Target, a C1q-related factor-like protein from oysters (Ostreidae), possibly a single domain of it: MESKLMSENEELRARVAALERLVSNCDCTEKQPIQIKEPNEHPVQKMNPSVKQLRSNEKDLVKDQKRIVPPTMTPTGVIAFHAYLSKDSNGPLPIHHILKFDTVPLNRGHGYNVFDGIFEVPASGTYVFTWSFMSEAQGNVSTELMKNADVLGTRVADSASSTVWDFSTAIIVTDAAQGDHVYVRMAHTSYGKVLSLSKSRTSFSGWLLN

Starting design, a 63-residue minibinder: PTEEEVERLYREISFWIDYTYELHSEYGAPKEYLMSKVSDIKAMLADYQQMLKEYLEQEAAKQ

A model of the two together, with the target as the first chain:
């Protein structure tokens, strides 16, 4: 047990160092110029700079490995989450950027991690996932729900030829295994911001059917 | 902290490493964007290592 954890620690240290060397020495000067644009004059930015400093969801009882139930949780216990963006994105978001829903009013089963925006499935079963998002006037926002590397579904909010925002909601019902990573990411670089207004939040929710 | 919480962070960091590699190799993301992801991953690694230390101290105290 302890030797496994120490081995994992050394692995992560080595992998992070290798990735940093790769990126620092990247000769990314040709071919792939900044396809992520600058028409709107906003720099590419992390999805949600307003993410809270607290990692409360992570510091609670996360028991994703062992069907070991926190105090009284059973196989039929409640697993459900709801998270939303507290404000608009700080500009267009690039392709495959993961949306980090920073406000989490519900996180039963502790599967949703506010730091990375990922729901790690606490127990295998059939789940409902739904997400909603909003494009600004003359914008276009295309998103996808991911399970690990698999695209489960896509949705667009398109205001490209409109003077008003557009709002779109999708729902997917799917089987998921314990430890699967489920998250919402940009399917394409957006035109304009992803909006999240007090009367129309960009959000992500999911729950176990049984 | 529990063993399960430590393992969860391990899996999350592993995911972000793979994702950052994908951004580089498959989509040619700009260097500045990739460096921001590396910075986030290093912060997560520091959190993980602190949690691992606390867990091991707790287990040693049970001896």
């Amino acid at each position: 047990m302890e030797s496994k954890l120490m081995s994992e620690n050394e692995e992560l240290r080595a992998r992070v160092a290798a990735l940093e060397r790769l990126v620092s020495n990247c000769d990314c000067t040709e071919k792939q110029p900044i396809q992520i644009k600058e028409p709107n004059e906003h720099p590419v930015q992390k999805m949600n700079p307003s993410v809270k400093q607290l990692r409360s969801n992570e510091k609670d009882l996360v028991k994703d490995q062992k069907r070991i139930v926190p105090p009284t949780m059973t196989p039929t216990g409640v697993i459900a989450f709801h998270a939303y963006l507290s404000k608009d994105s700080n500009g267009p978001l690039p392709i495959h950027h993961i949306l980090k829903f920073d406000t989490v009013p519900l996180n039963r089963g502790h599967g949703y991690n506010v730091f990375d925006g990922i729901f790690e499935v606490p127990a295998s079963g059939t789940y409902v996932f739904t997400w909603s998002f909003m494009s600004e006037a003359q914008g276009n926002v295309s998103t996808e729900l991911m399970k690990n590397a698999d695209v489960l579904g896509t949705r667009v909010a398109d205001s490209a030829s409109s003077t008003v925002w557009d709002f779109s909601t999708a729902i997917i019902v799917t089987d998921a295994a314990q430890g699967d990573h489920v998250y919402v990411r940009m399917a394409h670089t957006s035109y304009g911001k992803v909006l999240s207004l007090s009367k129309s939040r960009t959000s992500f929710s999911g729950w176990l059917l049984n | 902290p529990t063993e399960e919480e430590v393992e969860r962070l391990y899996r999350e960091i592993s995911f972000w490493i793979d994702y950052t590699y994908e951004l580089h190799s498959e989509y040619g993301a700009p260097k500045e964007y990739l460096m921001s992801k590396v910075s986030d991953i290093k912060a997560m690694l520091a959190d993980y290592q602190q949690m691992l230390k606390e867990y091991l101290e707790q287990e040693a105290a049970k001896q």

The binder's two helices meet a helical stretch near the target's N-terminus, where L5, L12, V16, L19, L22 and V23 offer a hydrophobic stripe edged with charges. Binder helix 1 also reaches a second patch of target loops and strands, including H96, I98, D116, I118, E120, H181 and Y183. All structures here are computed, and binding effects come from a model's scoring of the interface, not from experiment.

Substitutions are always in the binder, and each variant is compared with the parent sequence, the best design up to that point.

## Variant 1: R8H/Y10S/W16L

R8H/Y10S/W16L scores about level with the parent sequence. In helix 1, binder R8 had a salt bridge to target E120, Y10 lay against target E8, E11 and L12, and W16 against target I98 and D116. Their replacements make little or no contact, and binder R11 also loses E120 as the pose shifts. The contacts do not explain why so much loss goes unpenalized.

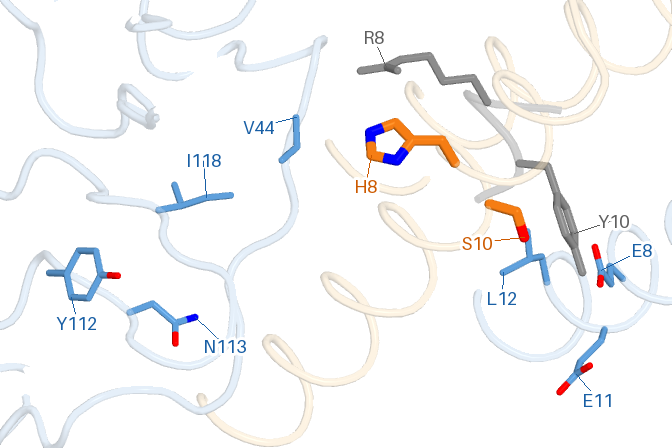
R8H and Y10S near target E8, E11, L12 and I118, with old side chains gray, new ones orange and target residues blue. These views use one predicted model apiece and draw its polar contacts as dashes; the text counts only contacts that most of the models share.

## Variant 2: E5D/S14K

The prediction hardly moves with E5D/S14K. Binder position 5 goes from no stable contact to grazing target I68 and V69. Binder S14 donated or accepted a hydrogen bond at target R15, whereas lysine only brushes that area, so this bond appears dispensable.

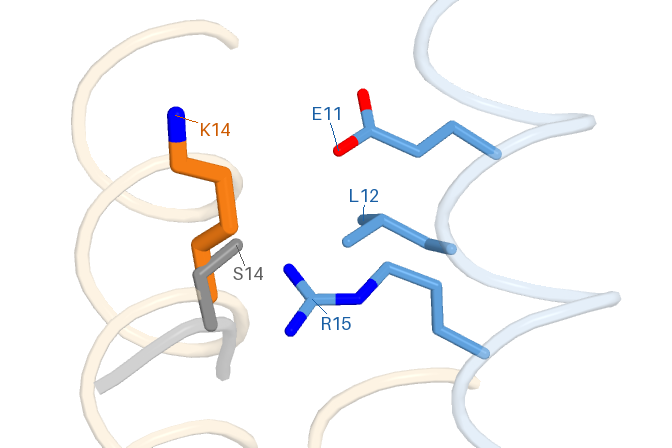
S14K with target E11, L12 and R15.

## Variant 3: E3K/K42E

E3K/K42E is no more or less likely to bind, by the model. Binder position 3 trades contact with target M1 for a salt bridge to target E2, while position 42 in helix 2 gives up its bridge to target E20. The gain and loss may cancel.

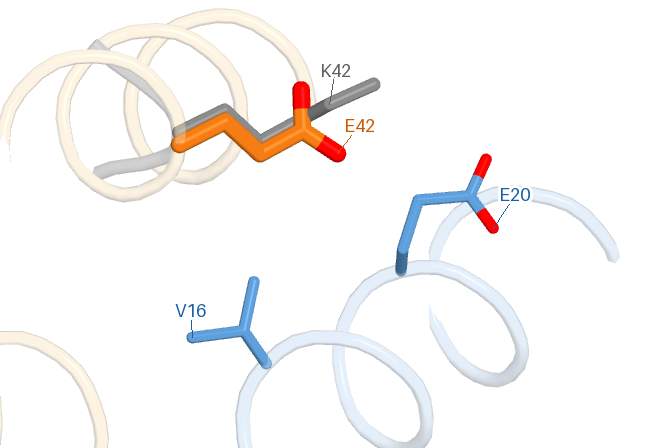
K42E with target V16 and E20.

## Variant 4: E3M/M44I

By the score, E3M/M44I ties with the parent sequence. Binder M3 rests on target M1 as the glutamate did, and position 44 has no lasting target contact either way. The added hydrophobicity at the tip of helix 1 finds no new partner.

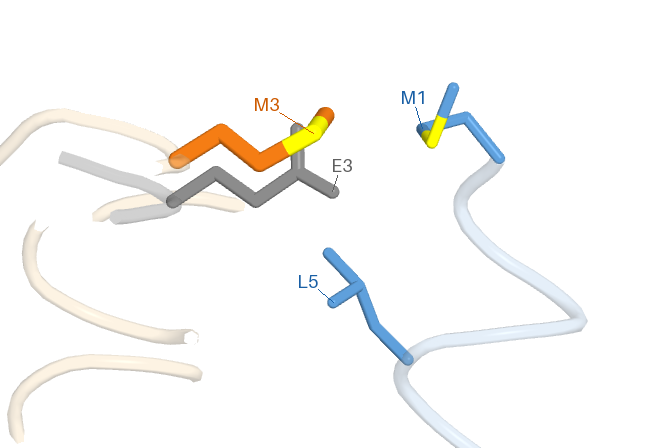
E3M with target M1 and L5.

## Variant 5: E12Y/L45I

E12Y/L45I comes out even in the prediction. Binder E12 sat near the like charges of target D116 and E120; tyrosine instead touches target N148 and A149 and hydrogen-bonds to H181. Binder I45 keeps target L12 and V16 but loses R13. The shifted pose also breaks both salt bridges to E120, perhaps offsetting the tyrosine's gains.

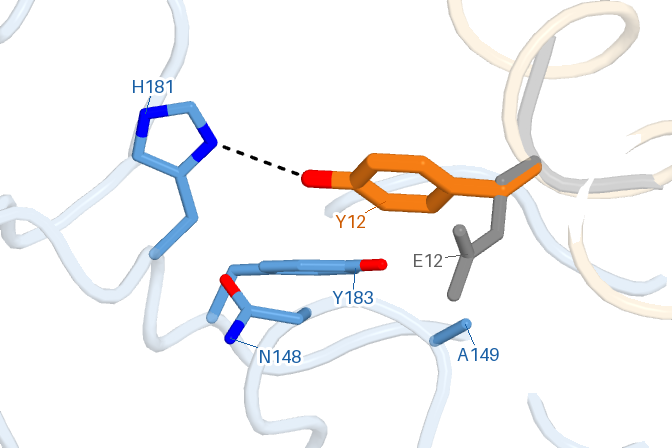
E12Y with target N148, A149, H181 and Y183, the old binder laid onto the new pose.

## Variant 6: R8K/Y10W/P30I

R8K/Y10W/P30I is far inferior by the score. The model cannot place it reliably, so its contacts are unknown. In the parent sequence, binder R8 pairs with target E120, Y10 lies on the target helix, and P30, in the loop between the binder's helices, touches target I36. Any of the three changes could be responsible.

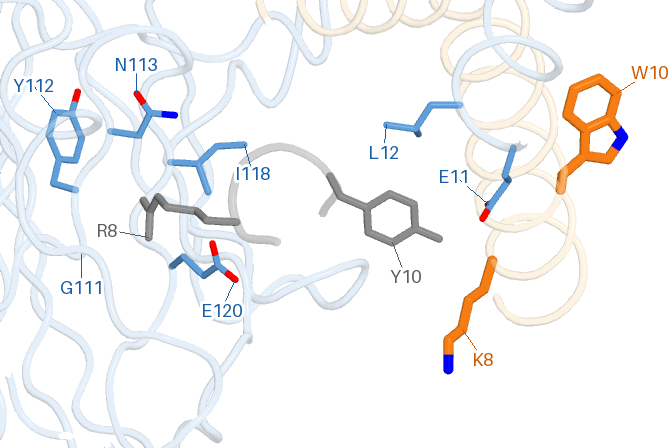
R8K and Y10W with target E11, L12, I118 and E120, the variant laid onto the earlier design's pose.

## Variant 7: E5R/E7D/P30V

E5R/E7D/P30V falls well behind in the prediction, again without a trustworthy pose. Binder E5 had no stable contact, but E7 formed a salt bridge with target K4, which the shorter aspartate might not reach. Valine at 30 is β-branched and may fit the binder's turn poorly.

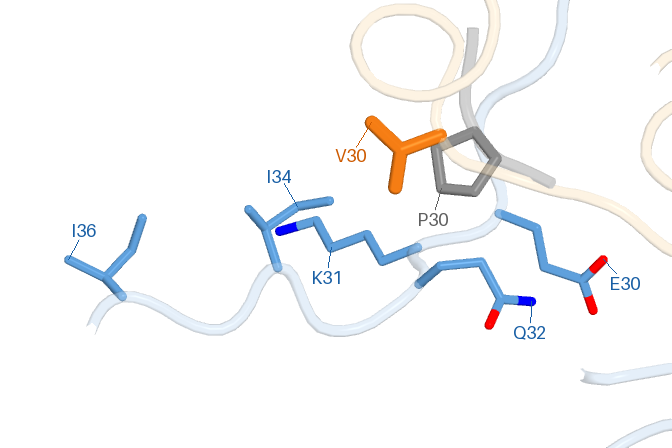
P30V with target E30, Q32, I34 and I36.

## Variant 8: T20L/P30L

The model rates T20L/P30L much less likely to bind and settles on no dependable complex. Binder T20 sat against target L19, where leucine might be too large. Every aliphatic replacement of P30 so far accompanies a steep drop, which casts suspicion on the loop, although none is tested alone.

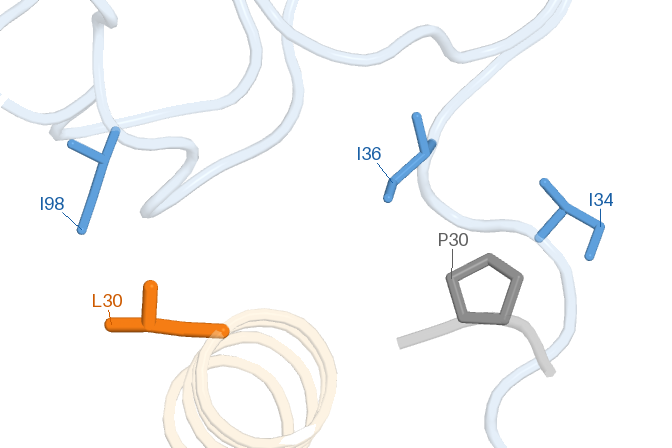
P30L with target I34, I36 and I98, the variant laid onto the earlier design's pose.

## Variant 9: Y10W/G28P

Y10W/G28P leaves the score essentially unchanged. Binder W10 covers target E8, E11 and L12 as tyrosine did, swapping a hydrogen bond to E11 for one to the E8 backbone. Loop position 28 loses a faint contact with target Q32. Tryptophan evidently fits, pointing to R8K or P30I as the likelier problem in variant 6.

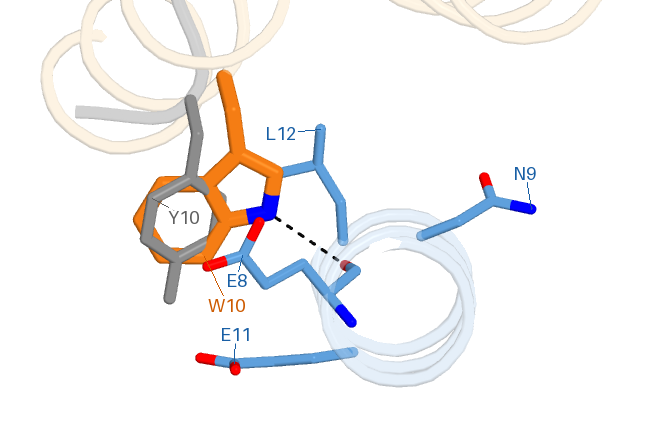
Y10W with target E8, N9, E11 and L12.

## Variant 10: R11N/D18R/Y27V

R11N/D18R/Y27V comes out ahead in the prediction and becomes the parent sequence. Yet all three helix 1 positions lose interactions. Binder 11 drops its salt bridge to target E120, 18 drops its bridge to target R15, and 27 leaves target I95 and H96 to graze K100. In the shifted pose, binder S14 gains a backbone hydrogen bond to R15, but F15 loses target I118, H181 and Y183. These contacts do not account for the improvement.

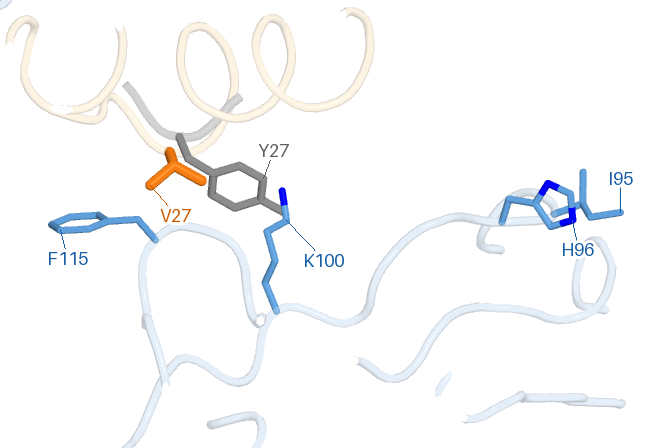
Y27V with target I95, H96, K100 and F115.

## Variant 11: N11R/P30S

N11R/P30S is superior by the score and is carried forward. Restoring binder R11 restores the salt bridge to target E120, and binder F15 regains target I118 and H181. Binder S30 rests against target E30, which proline only skimmed. Position 30 therefore need not be proline; a small polar residue may suit this turn better than an aliphatic one. Credit cannot be divided between the two substitutions.

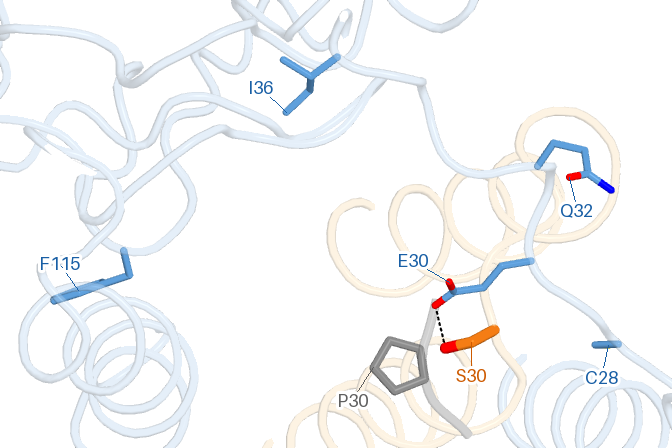
P30S with target C28, E30, Q32 and F115.

## Variant 12: Y21R/S36E

By the model, Y21R/S36E is more likely to bind, and it takes over as the parent sequence. Binder Y21 lay on target L19 and L22, which arginine scarcely reaches, and position 36 in helix 2 has no stable target contact before or after. The interface offers no clear explanation. Both new residues generally favor helices, so an effect on the binder's own fold is possible.

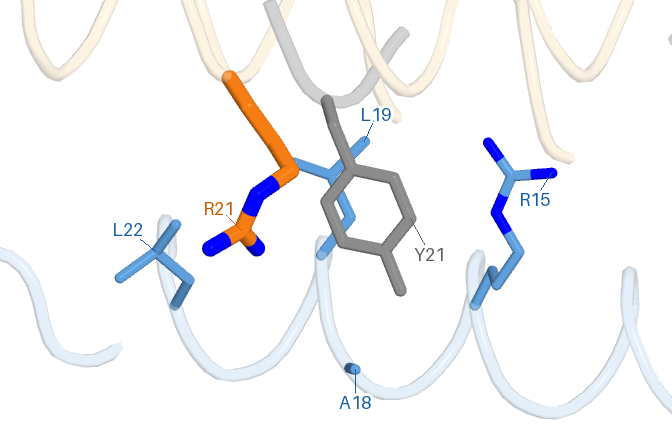
Y21R with target R15, A18, L19 and L22.

## Variant 13: Y19F/L45F

Y19F/L45F lands far behind in the prediction. Without its hydroxyl, binder position 19 cannot hydrogen-bond to the target H96 backbone, and it keeps target I98 but loses Y183. Binder F45 meets the same target L12, R13 and V16 as leucine. The pose shifts and both E120 salt bridges break, though variant 5 tolerated that. The missing hydroxyl or the extra bulk at 45 could be to blame.

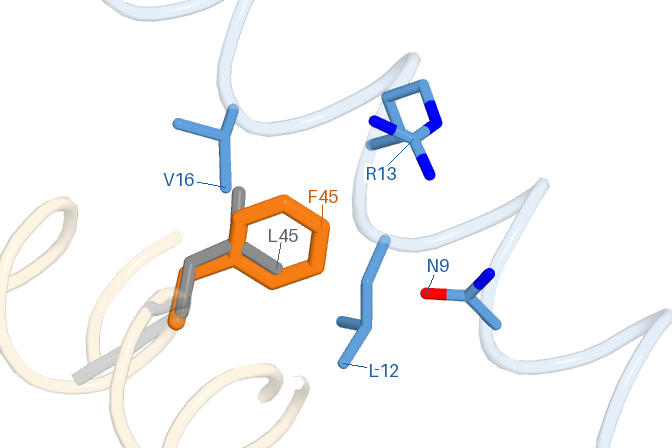
L45F with target N9, L12, R13 and V16, the old binder laid onto the new pose.

## Variant 14: S14D/W16R/T20V

The score puts S14D/W16R/T20V far below the parent sequence. Binder D14 and R16 form salt bridges with target R15 and D116, respectively, and binder V20 stays on target L19. However, position 16 loses target I98 and I118, and binder R8 and R11 part from target E120. The new ion pairs seem not to compensate. Since W16L was tolerated in variant 1, losing tryptophan is an incomplete explanation.

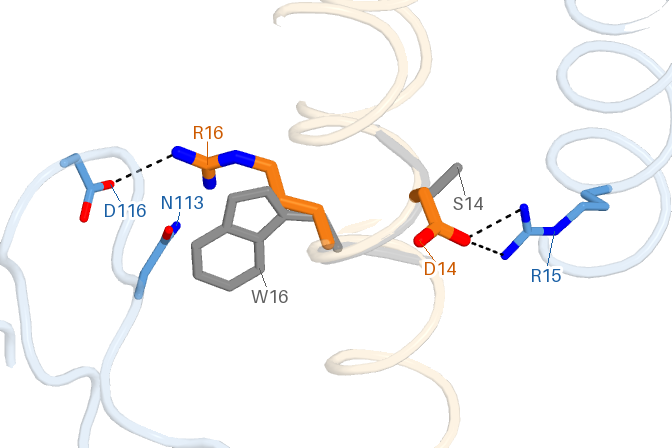
W16R and S14D with target R15, N113 and D116, the old binder laid onto the new pose.

## Variant 15: T20V/K37R

With T20V/K37R, binding is much less likely by the model. Binder V20 still touches target L19, and position 37 moves away from the like charge of target K100. As the pose shifts, binder Y19 loses target Y183, and the backbone hydrogen bond from binder S14 to target R15 disappears. All three variants replacing T20 fare badly, suggesting that its small polar side chain matters, but each carries other substitutions.

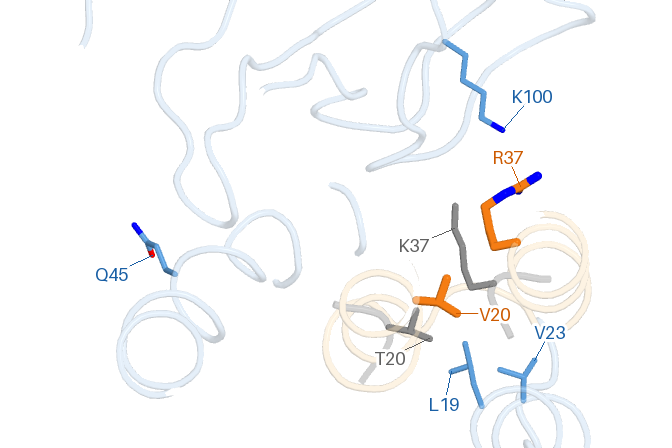
T20V and K37R with target L19, V23, Q45 and K100.

## The resulting design

The best design is variant 12, which carries D18R/Y21R/Y27V/P30S/S36E relative to the start. It scores far better than the starting design, and its interface is predicted with confidence.

Final sequence: PTEEEVERLYREISFWIRYTRELHSEVGASKEYLMEKVSDIKAMLADYQQMLKEYLEQEAAKQ

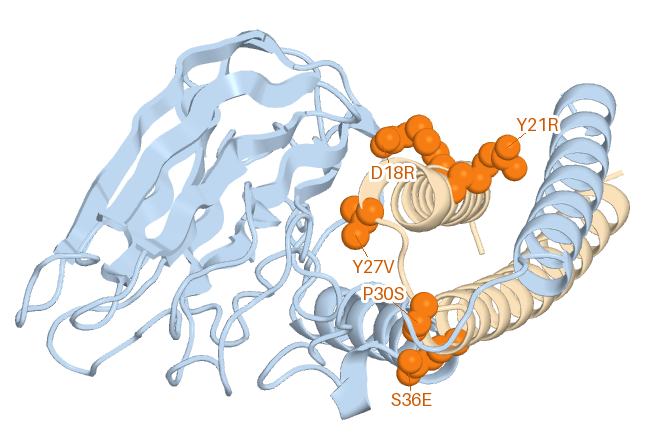
The whole final complex, target pale blue and binder pale orange, with side chains that differ from the start as orange spheres.

The predictions favor a hydrophobic face along the target's helix. Binder I13, I17, L34, M35, V38, I41, L45, Y48, L52 and Y55 cover the stripe from target L5 to V23. Most were never varied, so their role is inferred from the structure. Position 45 accepts leucine or isoleucine, and position 10 tolerates varied side chains.

At the second patch, the best model uses aromatics: binder F15 on target I118, H181 and Y183, W16 on target I98 and I118, and Y19 with its hydrogen bond to the target H96 backbone. Binder R8 and R11 pair with target E120, although those bridges are not always required.

The predictions also favor threonine at binder 20 and serine or proline at 30. Aliphatic replacements at either position are best avoided, as are the combinations Y19F/L45F and S14D/W16R/T20V, bearing in mind that no substitution was tested alone. Extra salt bridges do not by themselves ensure better predicted binding to this target.